Interviewer: What is the target here, and what are we starting from? I have it as a TerB family tellurite resistance protein from Leptospira, and the stretch we are using may be only one domain of it.
Target sequence: MKMNYAKVLVSIWSYSCMADGIFHQKEGSLVGQMVKALFEEGCIFFDHQGEKTSIISELSDVFENPLPVKTVRNFSEGNPIMAAGFYEDACVIVSMDGALTKKEREFLDDLAKELEISSMDKKNIESRILEKKK
The binder is a minibinder of 91 residues.
Starting binder sequence: SEVEEVRKKHLEQLEELKIKAREKLKDEEDLKEIKEKFNVAEGFFFSHVREDIYYPEDNTPEEREILKKMQKIIDELADFLEEKEEELENN

Backbone model:
């Protein structure tokens, strides 16, 4: 379960970085910082503590080959706070390079539908994360 | 700090849920109810983790320590609920 949360989160980051087909080195550095934070906050648990370099390698593989969106939805099923959180994660990542592209807008709308988040949560998250740059 | 107070509240809710699970879980209806509450508490926990990831300069050592305590309870409770689910299936 704990490693599955980390893989789900890294998958969200991967979808978001690739939403317009362009991956920027700034986003890669931020993803590295986020993986480090997950590890230090104890959200990532592995059976073998002595194989910490394999943990980073495993999450890098997930970033390159993310989990299906349906798997992410299943992980958050029955947990609307978590589902809204995953949508917020996507909004944070796509907002890094300024104004949303049409492909990023379509990606976010599709993701919100797949995660079954409420219209109210979607609007609140977008107002807080995407619109503050005006 | 408002974040510290919210984390203390969520930690207290987790502590209460752990006690309830150990003392009052008798059948599959109890398990379902407790799992539903656990899912909500887990959502709050990951919301706090997310805040530390995206806004690391805004938190304090005390806020991080509360989060570590919450994680310990979440891990223990997840294992406990899994064991109880197995016991109920076998009986």
């Amino acid at each position: 379960m704990k490693m599955n949360y980390a893989k789900v989160l890294v998958s969200i980051w991967s979808y978001s970085c690739m939403a317009d087909g362009i991956f920027h080195q700034k986003e890669g550095s931020l993803v590295g910082q986020m993986v480090k934070a997950l590890f230090e906050e104890g959200c990532i648990f592995f059976d073998h503590q002595g194989e910490k370099t394999s943990i980073i390698s495993e999450l890098s593989d997930v970033f390159e080959n993310p989990l299906p969106v349906k798997t992410v939805r299943n992980f958050s099923e029955g947990n609307p706070i978590m589902a809204a959180g995953f949508y917020e994660d996507a909004c944070v990542i796509v907002s890094m390079d300024g104004a949303l592209t049409k492909k990023e807008r379509e990606f976010l709308d599709d993701l919100a539908k797949e995660l079954e988040i409420s219209s109210m949560d979607k609007k609140n998250i977008e107002s807080r994360i995407l619109e503050k740059k005006k | 700090s408002e974040v510290e107070e919210v984390r203390k509240k969520h930690l207290e809710q987790l502590e209460e849920l752990k006690i309830k699970a150990r003392e009052k879980l008798k059948d599959e209806e109890d398990l379902k109810e407790i799992k539903e509450k656990f899912n909500v508490a887990e959502g709050f926990f990951f919301s706090h983790v997310r805040e530390d990831i995206y806004y690391p300069e805004d938190n304090t050592p005390e806020e991080r320590e509360i989060l570590k305590k919450m994680q310990k309870i979440i891990d223990e409770l997840a294992d406990f609920l899994e064991e109880k689910e197995e016991e109920l299936e076998n009986n």
Where on the target does it sit?

Designer: It sits on a mostly helical face. The target's Y5, L9, W13, M34, L38, I81, M82 and V92 offer greasy and aromatic surface, E41 and D89 add negative charge, and loop residues M1, C43, F45 and N79 line the edges. The binder covers this mainly with its helix 2. There, F44 rests on I81, F46 on Y5 and M82, V49 on C43, and I53 on M34 and L38. R50 forms a salt bridge with D89, and Y54 hydrogen-bonds to W13 and D89. The backbone of N39 hydrogen-bonds to N79. From helix 3, R64 pairs with E41 and Q71 lies against F45. The structures and the binding outcomes are all calculated, and only experiments could confirm them.

Interviewer: The first round joins R64N and K68E, both on the binder's helix 3. If R64N/K68E were adopted, would it be worth keeping for binding purposes?

Designer: No, predicted binding declines sharply with it, so the starting design remains the working design. R64 had a salt bridge with the target's E41, while K68 had no steady contact. With both mutations, the model no longer places the binder with confidence. A likely reason is charge: asparagine cannot replace arginine's positive charge opposite E41, and K68E adds a negative one. The two mutations can't be separated.

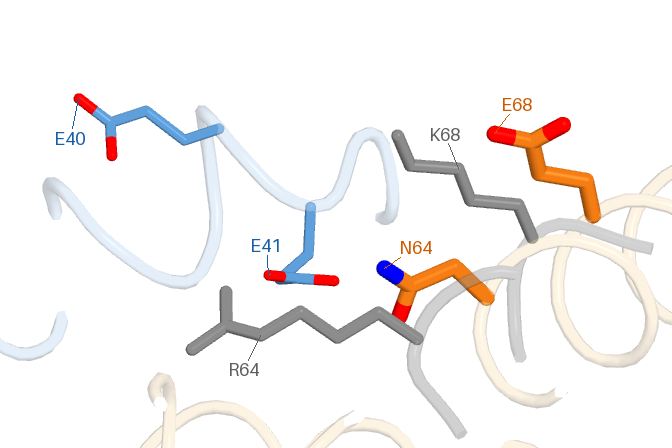
Close-up of R64N/K68E near the target's E40 and E41, with the old side chains in gray, the new ones in orange and the target's residues in blue. The close-ups each come from a single predicted structure, whose polar contacts are dashed; the text counts only contacts that most of the models share.

Interviewer: Next come V40T and F44I, both on helix 2. Statement: V40T/F44I would impair recognition of the target. True?

Designer: Not true; recognition is predicted to improve, and the pair is carried forward into the working design. The contacts don't show why. T40 grazes the target's I81 just as V40 did, and I44 touches I81 more lightly than F44 had. N39 no longer packs against N79, and Q71 comes away from F45. Isoleucine is at least still greasy, which suits a neighbor like I81, but that explains tolerance better than gain.

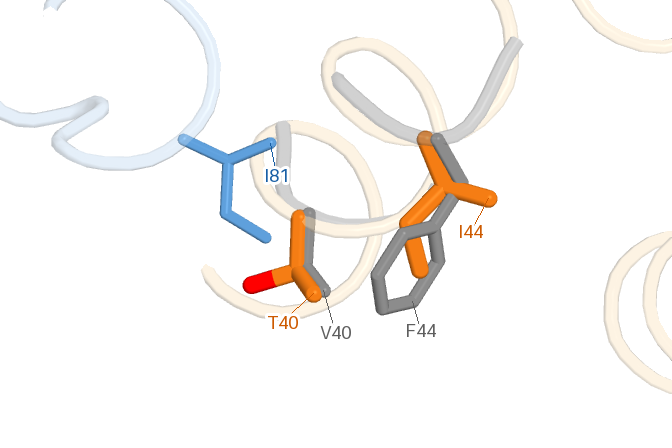
Close-up of V40T/F44I beside the target's I81.

Interviewer: Round three combines K18R on helix 1 with R50K on helix 2. Would it be possible for you to tell me how binding shifts, if at all, with the K18R/R50K variant?

Designer: It shifts downward, and by a lot, in the prediction. The working design stays as it was. K18 had no steady contact, whereas R50 held D89 through a salt bridge, hydrogen-bonded to the backbone of G85 and packed on G85, E88 and D89. The variant gives no trustworthy pose. Both mutations keep the positive charge, so lost charge can't be the reason, and the contacts don't supply another.

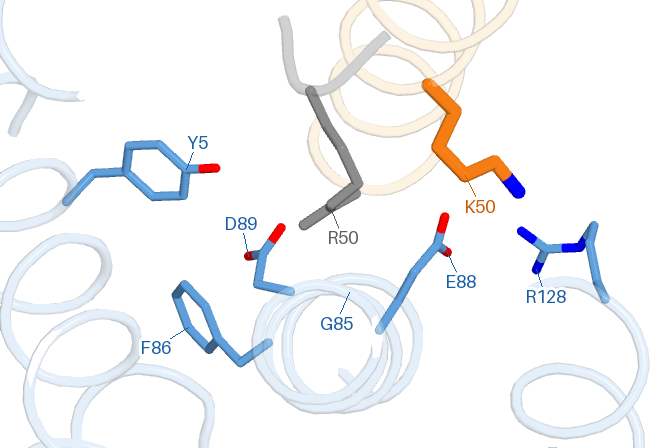
Close-up of R50K, laid onto the earlier design's pose, with the target's Y5, G85, F86, E88, D89 and R128.

Interviewer: Now D52A on helix 2 with L67M on helix 3. If D52A/L67M were adopted, would it be worth keeping for binding purposes?

Designer: No, binding is expected to decline with it, and the mutations are dropped. D52 only grazed the target's C43, and A52 packs against it more fully. L67 brushed G42 and C43, while M67 brushes C43 alone. Elsewhere, N39 gains a hydrogen bond to the backbone of G78, Y54 reaches W13 and K68 reaches F45, but E42 loses M1. That is more contact gained than lost, so the contacts don't account for the decline.

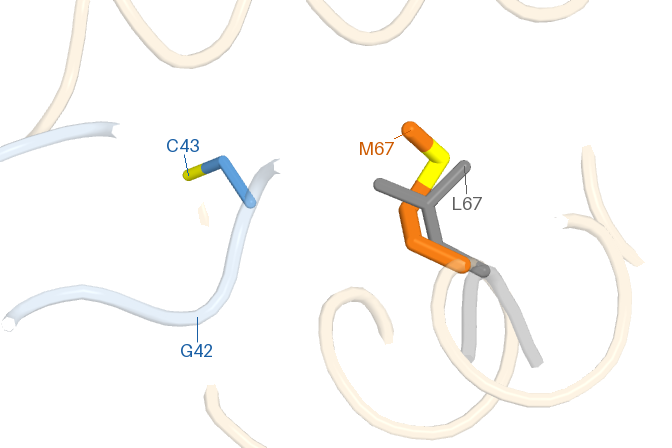
Close-up of L67M near the target's G42 and C43.

Interviewer: The next round has three mutations on helix 2: E33I, F46M and S47N. Statement: E33I/F46M/S47N would impair recognition of the target. True?

Designer: Not true; recognition is predicted to improve, and all three join the working design. Residue 33 has no steady contact before or after. F46 packed on the target's Y5 and M82, and M46 packs on Y5 and M1 instead. N47 now lightly touches I81 and G85. Q71 regains F45, while R50 packs less on D89 and D75 loses a salt bridge with K2. Methionine is greasy and flexible, which may suit the M1 and Y5 patch, though no single mutation can be credited.

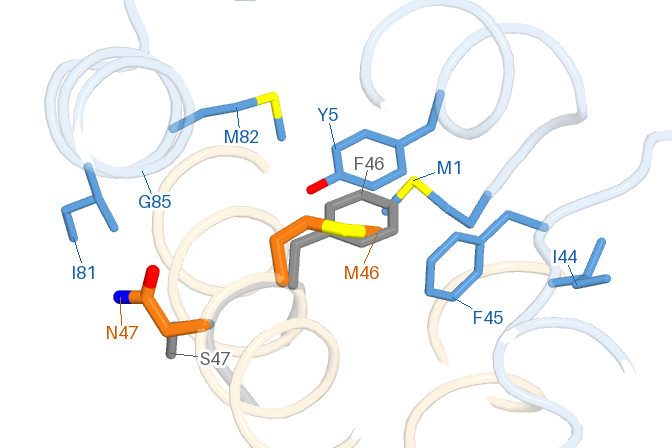
Close-up of F46M and S47N among the target's M1, Y5, I44, F45, I81, M82 and G85.

Interviewer: Staying on helix 2, we have E42G, I44N and V49I. Would it be possible for you to tell me how binding shifts, if at all, with this variant?

Designer: It shifts strongly downward in the prediction, so the working design is unchanged. E42 packed on the target's M82, and G42 has no side chain to do so. N44 still grazes I81, as I44 did. V49 lightly touched L38 and C43, and I49 loses both. R50 does pack on D89 again. One plausible contributor is polarity, since asparagine is a poor match for greasy I81, but three mutations arrive together.

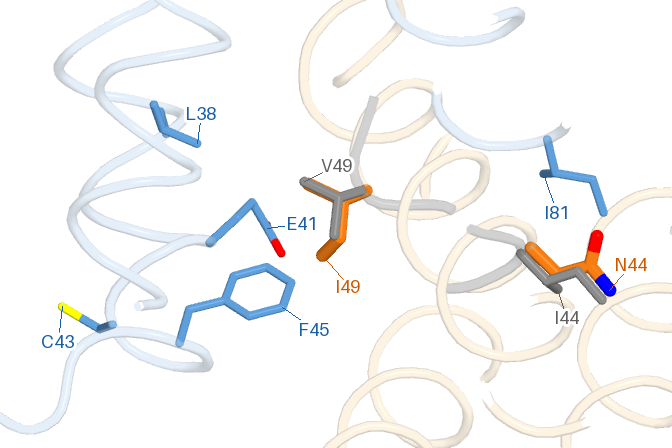
Close-up of I44N and V49I with the target's L38, E41, C43, F45 and I81.

Interviewer: R50K returns, this time with Y54L on helix 2 and D75E on helix 3. If R50K/Y54L/D75E were adopted, would it be worth keeping for binding purposes?

Designer: No, predicted binding declines steeply with it, and none of it is kept. Y54 hydrogen-bonded to the target's W13 and D89 and packed on M34, D89 and V92. R50 held D89, Y5 and the backbone of G85, and D75 hydrogen-bonded to the backbone of M1. The model has no reliable placement for the variant. Leucine is greasy but can't hydrogen-bond through its side chain, which probably hurts at 54, although the other two mutations may contribute.

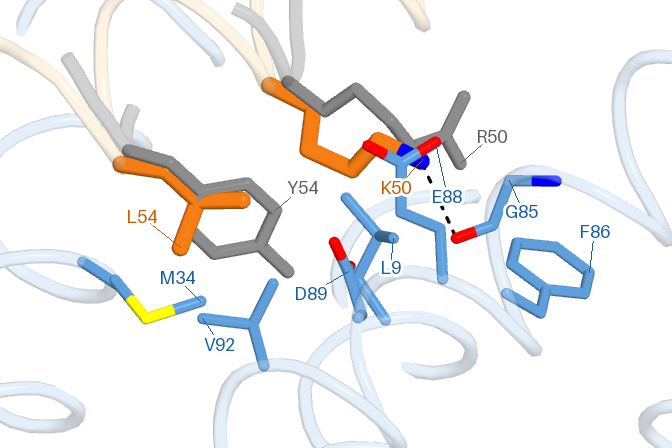
Close-up of R50K and Y54L with the target's L9, M34, G85, F86, E88, D89 and V92.

Interviewer: Now R50K appears beside E42N. Statement: E42N/R50K would impair recognition of the target. True?

Designer: True, recognition is predicted to be impaired, so the working design keeps E42 and R50. This time the pose can be read. K50 keeps the salt bridge with D89 and the hydrogen bonds to Y5 and the backbone of G85, and it packs on L9 and D89. N42 only skims M82, where E42 had packed. Y54 gains W13 but leaves M34, I53 leaves L38, and R64 loses its salt bridge with E41. That lost charge pairing may be part of the cost.

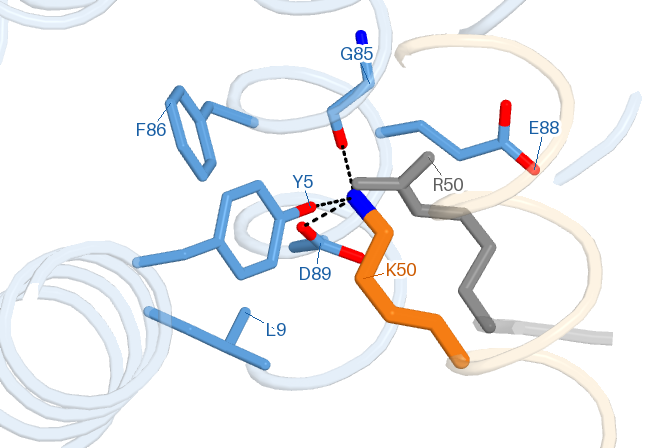
Close-up of R50K with the target's Y5, L9, G85, F86, E88 and D89.

Interviewer: Next are D52N on helix 2 and Y55L in the loop after it. Would it be possible for you to tell me how binding shifts, if at all, with D52N/Y55L?

Designer: It shifts downward in the prediction, and the working design stands. N52 packs on the target's C43, which D52 only grazed. Y55 had a light touch on I129, and L55 has no steady contact. V49 gains C43 and R50 gains packing on D89, while M46 gives up M1. Losing M46's greasy contact with M1 could matter, but the contacts are mixed and don't settle it.

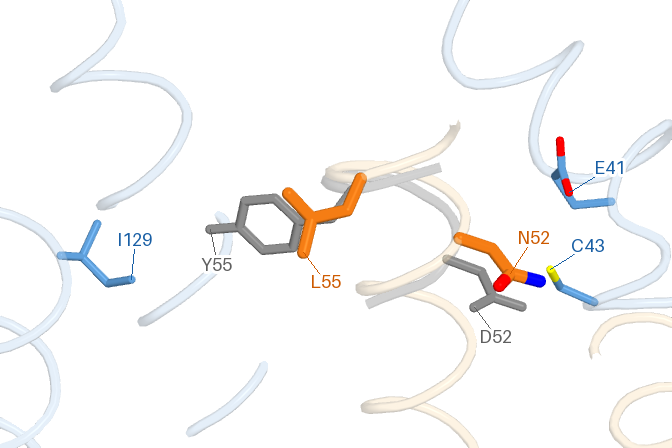
Close-up of D52N/Y55L with the target's E41, C43 and I129.

Interviewer: Round ten pairs G43A with R50K, both on helix 2. If G43A/R50K were adopted, would it be worth keeping for binding purposes?

Designer: Yes, binding improves greatly with it in the prediction, and both mutations enter the working design. G43 brushed the target's N79, I81 and M82, while A43 packs on I81 and M82. K50 keeps the salt bridge with D89 and the hydrogen bond to Y5, and adds packing on L9. The pose shifts: Y54 gains W13 and loses M34, Q71 moves to C43, I53 leaves L38, and E42 leaves M82. Alanine's small greasy side chain probably suits I81 and M82, but the share due to each mutation is unknown.

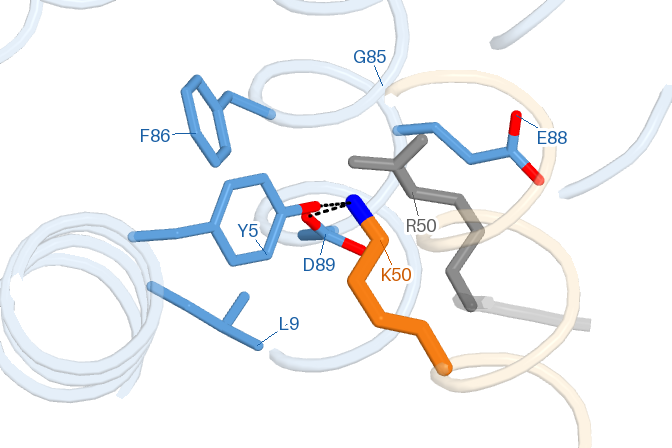
Close-up of R50K in the G43A/R50K variant, with the target's Y5, L9, G85, F86, E88 and D89.

Interviewer: Then there is E42D together with A43G, which puts glycine back at 43. Statement: E42D/A43G would impair recognition of the target. True?

Designer: True, recognition is predicted to be badly impaired, and A43 stays. G43 only grazes the target's I81, where A43 packed on I81 and M82. D42 lightly touches M82, whereas E42 lightly touched M1. Q71 also loses C43. Losing alanine's greasy contact is a reasonable suspect, with E42D as a possible accomplice.

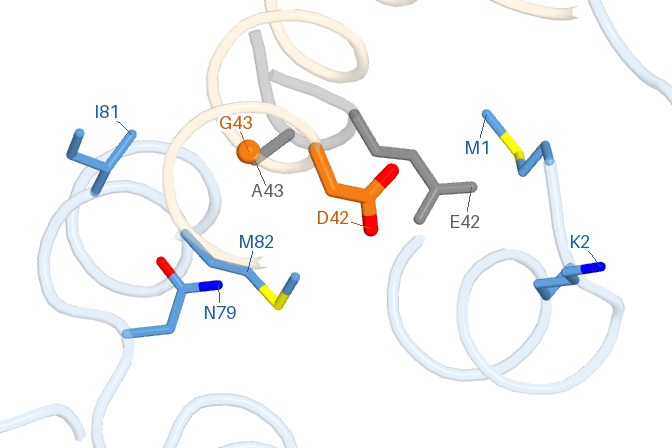
Close-up of E42D/A43G with the target's M1, K2, N79, I81 and M82.

Interviewer: Now N39Q and E42Q on helix 2, with L67I on helix 3. Would it be possible for you to tell me how binding shifts, if at all, with this variant?

Designer: It shifts downward in the prediction, so these are set aside. Q39 keeps the backbone hydrogen bond to the target's N79, as expected when the side chain isn't making it. Q42 grazes M1 just as E42 did, and residue 67 has no steady contact either way. The one listed loss is Q71 coming off C43, which is too little to explain the result.

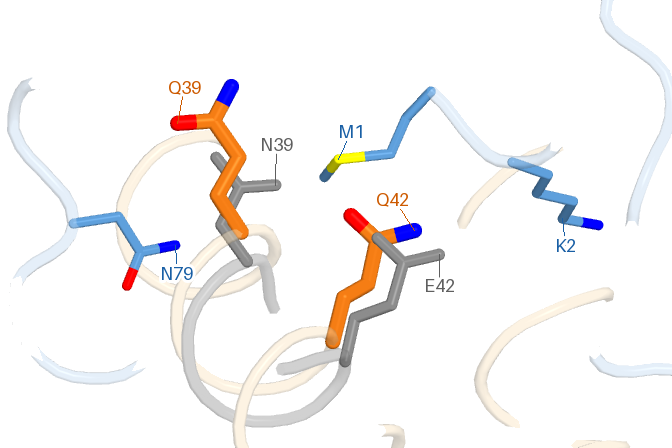
Close-up of N39Q and E42Q with the target's M1, K2 and N79.

Interviewer: Two helix 2 positions change next, in M46F and Y54R. If M46F/Y54R were adopted, would it be worth keeping for binding purposes?

Designer: No, predicted binding falls heavily with it, and the working design holds. M46 packed on the target's Y5. Y54 hydrogen-bonded to W13 and D89 and packed on W13, D89 and V92. The variant has no dependable pose. Arginine's positive charge could suit D89, but it lacks tyrosine's aromatic ring beside W13 and V92. That may be the problem, though M46F clouds the picture.

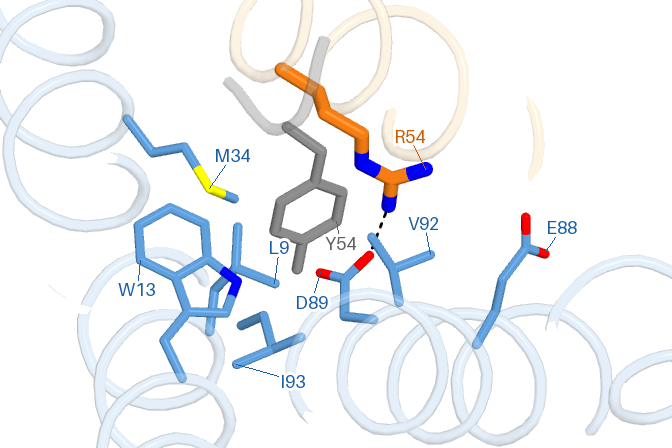
Close-up of Y54R with the target's L9, W13, M34, E88, D89, V92 and I93.

Interviewer: Position 54 comes up again with Y54N, alongside N39H. Statement: N39H/Y54N would impair recognition of the target. True?

Designer: True, recognition is predicted to be severely impaired, and neither mutation is adopted. N39 supplied its backbone hydrogen bond to the target's N79, and Y54 had the same contacts as in the previous round. Again the model can't settle on a pose. Asparagine is polar but small and not aromatic, so it probably can't cover W13 and V92. N39H may also play a part.

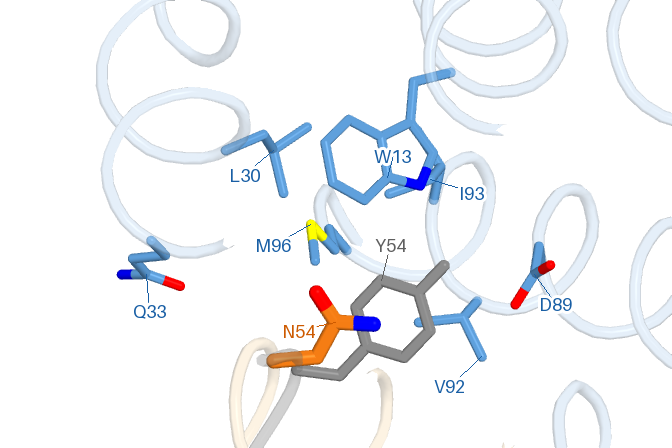
Close-up of Y54N, laid onto the earlier design's pose, with the target's W13, L30, Q33, D89, V92, I93 and M96.

Interviewer: A43E on helix 2 and Q71F on helix 3 come next. Would it be possible for you to tell me how binding shifts, if at all, with A43E/Q71F?

Designer: It shifts far downward in the prediction, so A43 and Q71 remain. A43 packed on the target's I81 and M82, and Q71 packed on C43. With both replaced, no convincing pose emerges. Glutamate is larger and charged, a poor match for the greasy pair of I81 and M82. That is a likely factor, but Q71F isn't tested alone.

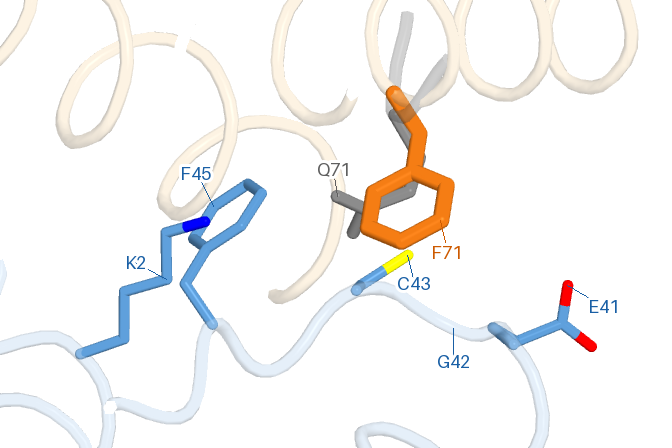
Close-up of Q71F with the target's K2, E41, G42, C43 and F45.

Interviewer: And M46F with K50R, which restores the starting residues at both positions? If M46F/K50R were adopted, would it be worth keeping for binding purposes?

Designer: No, binding is predicted to decline greatly with it, and M46 and K50 stay. Yet the contacts look healthy. F46 packs on the target's Y5 and M82. R50 keeps the salt bridge with D89 and the hydrogen bond to Y5, and adds one to the backbone of G85. It gives up K50's packing on L9. That small loss doesn't explain so large a drop.

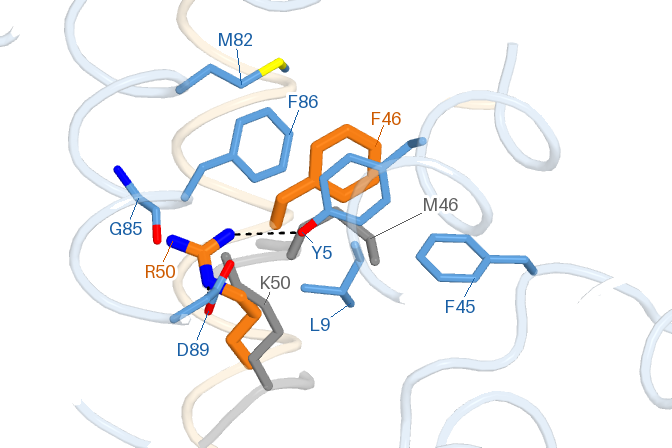
Close-up of M46F/K50R with the target's Y5, L9, F45, M82, G85, F86 and D89.

Interviewer: So which design comes out best overall?

Designer: The one from round ten, predicted to bind far better than the start. It carries E33I, V40T, G43A, F44I, F46M, S47N and R50K.
Best design sequence: SEVEEVRKKHLEQLEELKIKAREKLKDEEDLKIIKEKFNTAEAIFMNHVKEDIYYPEDNTPEEREILKKMQKIIDELADFLEEKEEELENN

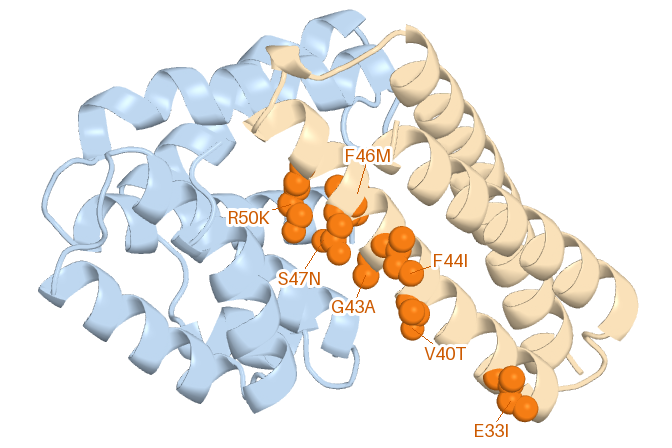
The whole final complex, with the target in pale blue, the binder in pale orange and the side chains that differ from the start as orange spheres.

Interviewer: What does this target want from a binder?

Designer: The predictions favor a helix that sets greasy and aromatic side chains against the target's greasy face and places positive charge by its acids. Position 54 wants tyrosine, for W13, D89 and V92; leucine, arginine and asparagine all fared far worse, though always with other mutations. Position 50 wants a positive charge for D89. Lysine is favored alongside A43 and M46, but it did poorly in three earlier combinations, so context matters. Position 43 favors small, greasy alanine against I81 and M82, with glycine and glutamate both worse in combination. Position 46 favors methionine near Y5, and position 44 a greasy residue near I81.

On helix 3, R64 is best kept for E41, and Q71 for C43. N39 contributes through its backbone, so its side chain matters less to that bond, yet neither replacement came out ahead.

Avoid putting polar or charged groups against I81 and M82, or giving up the aromatic ring at 54. Be wary, too, of changing E42 or D52. Every variant there is predicted to be worse, always in company, and the contacts don't fully say why.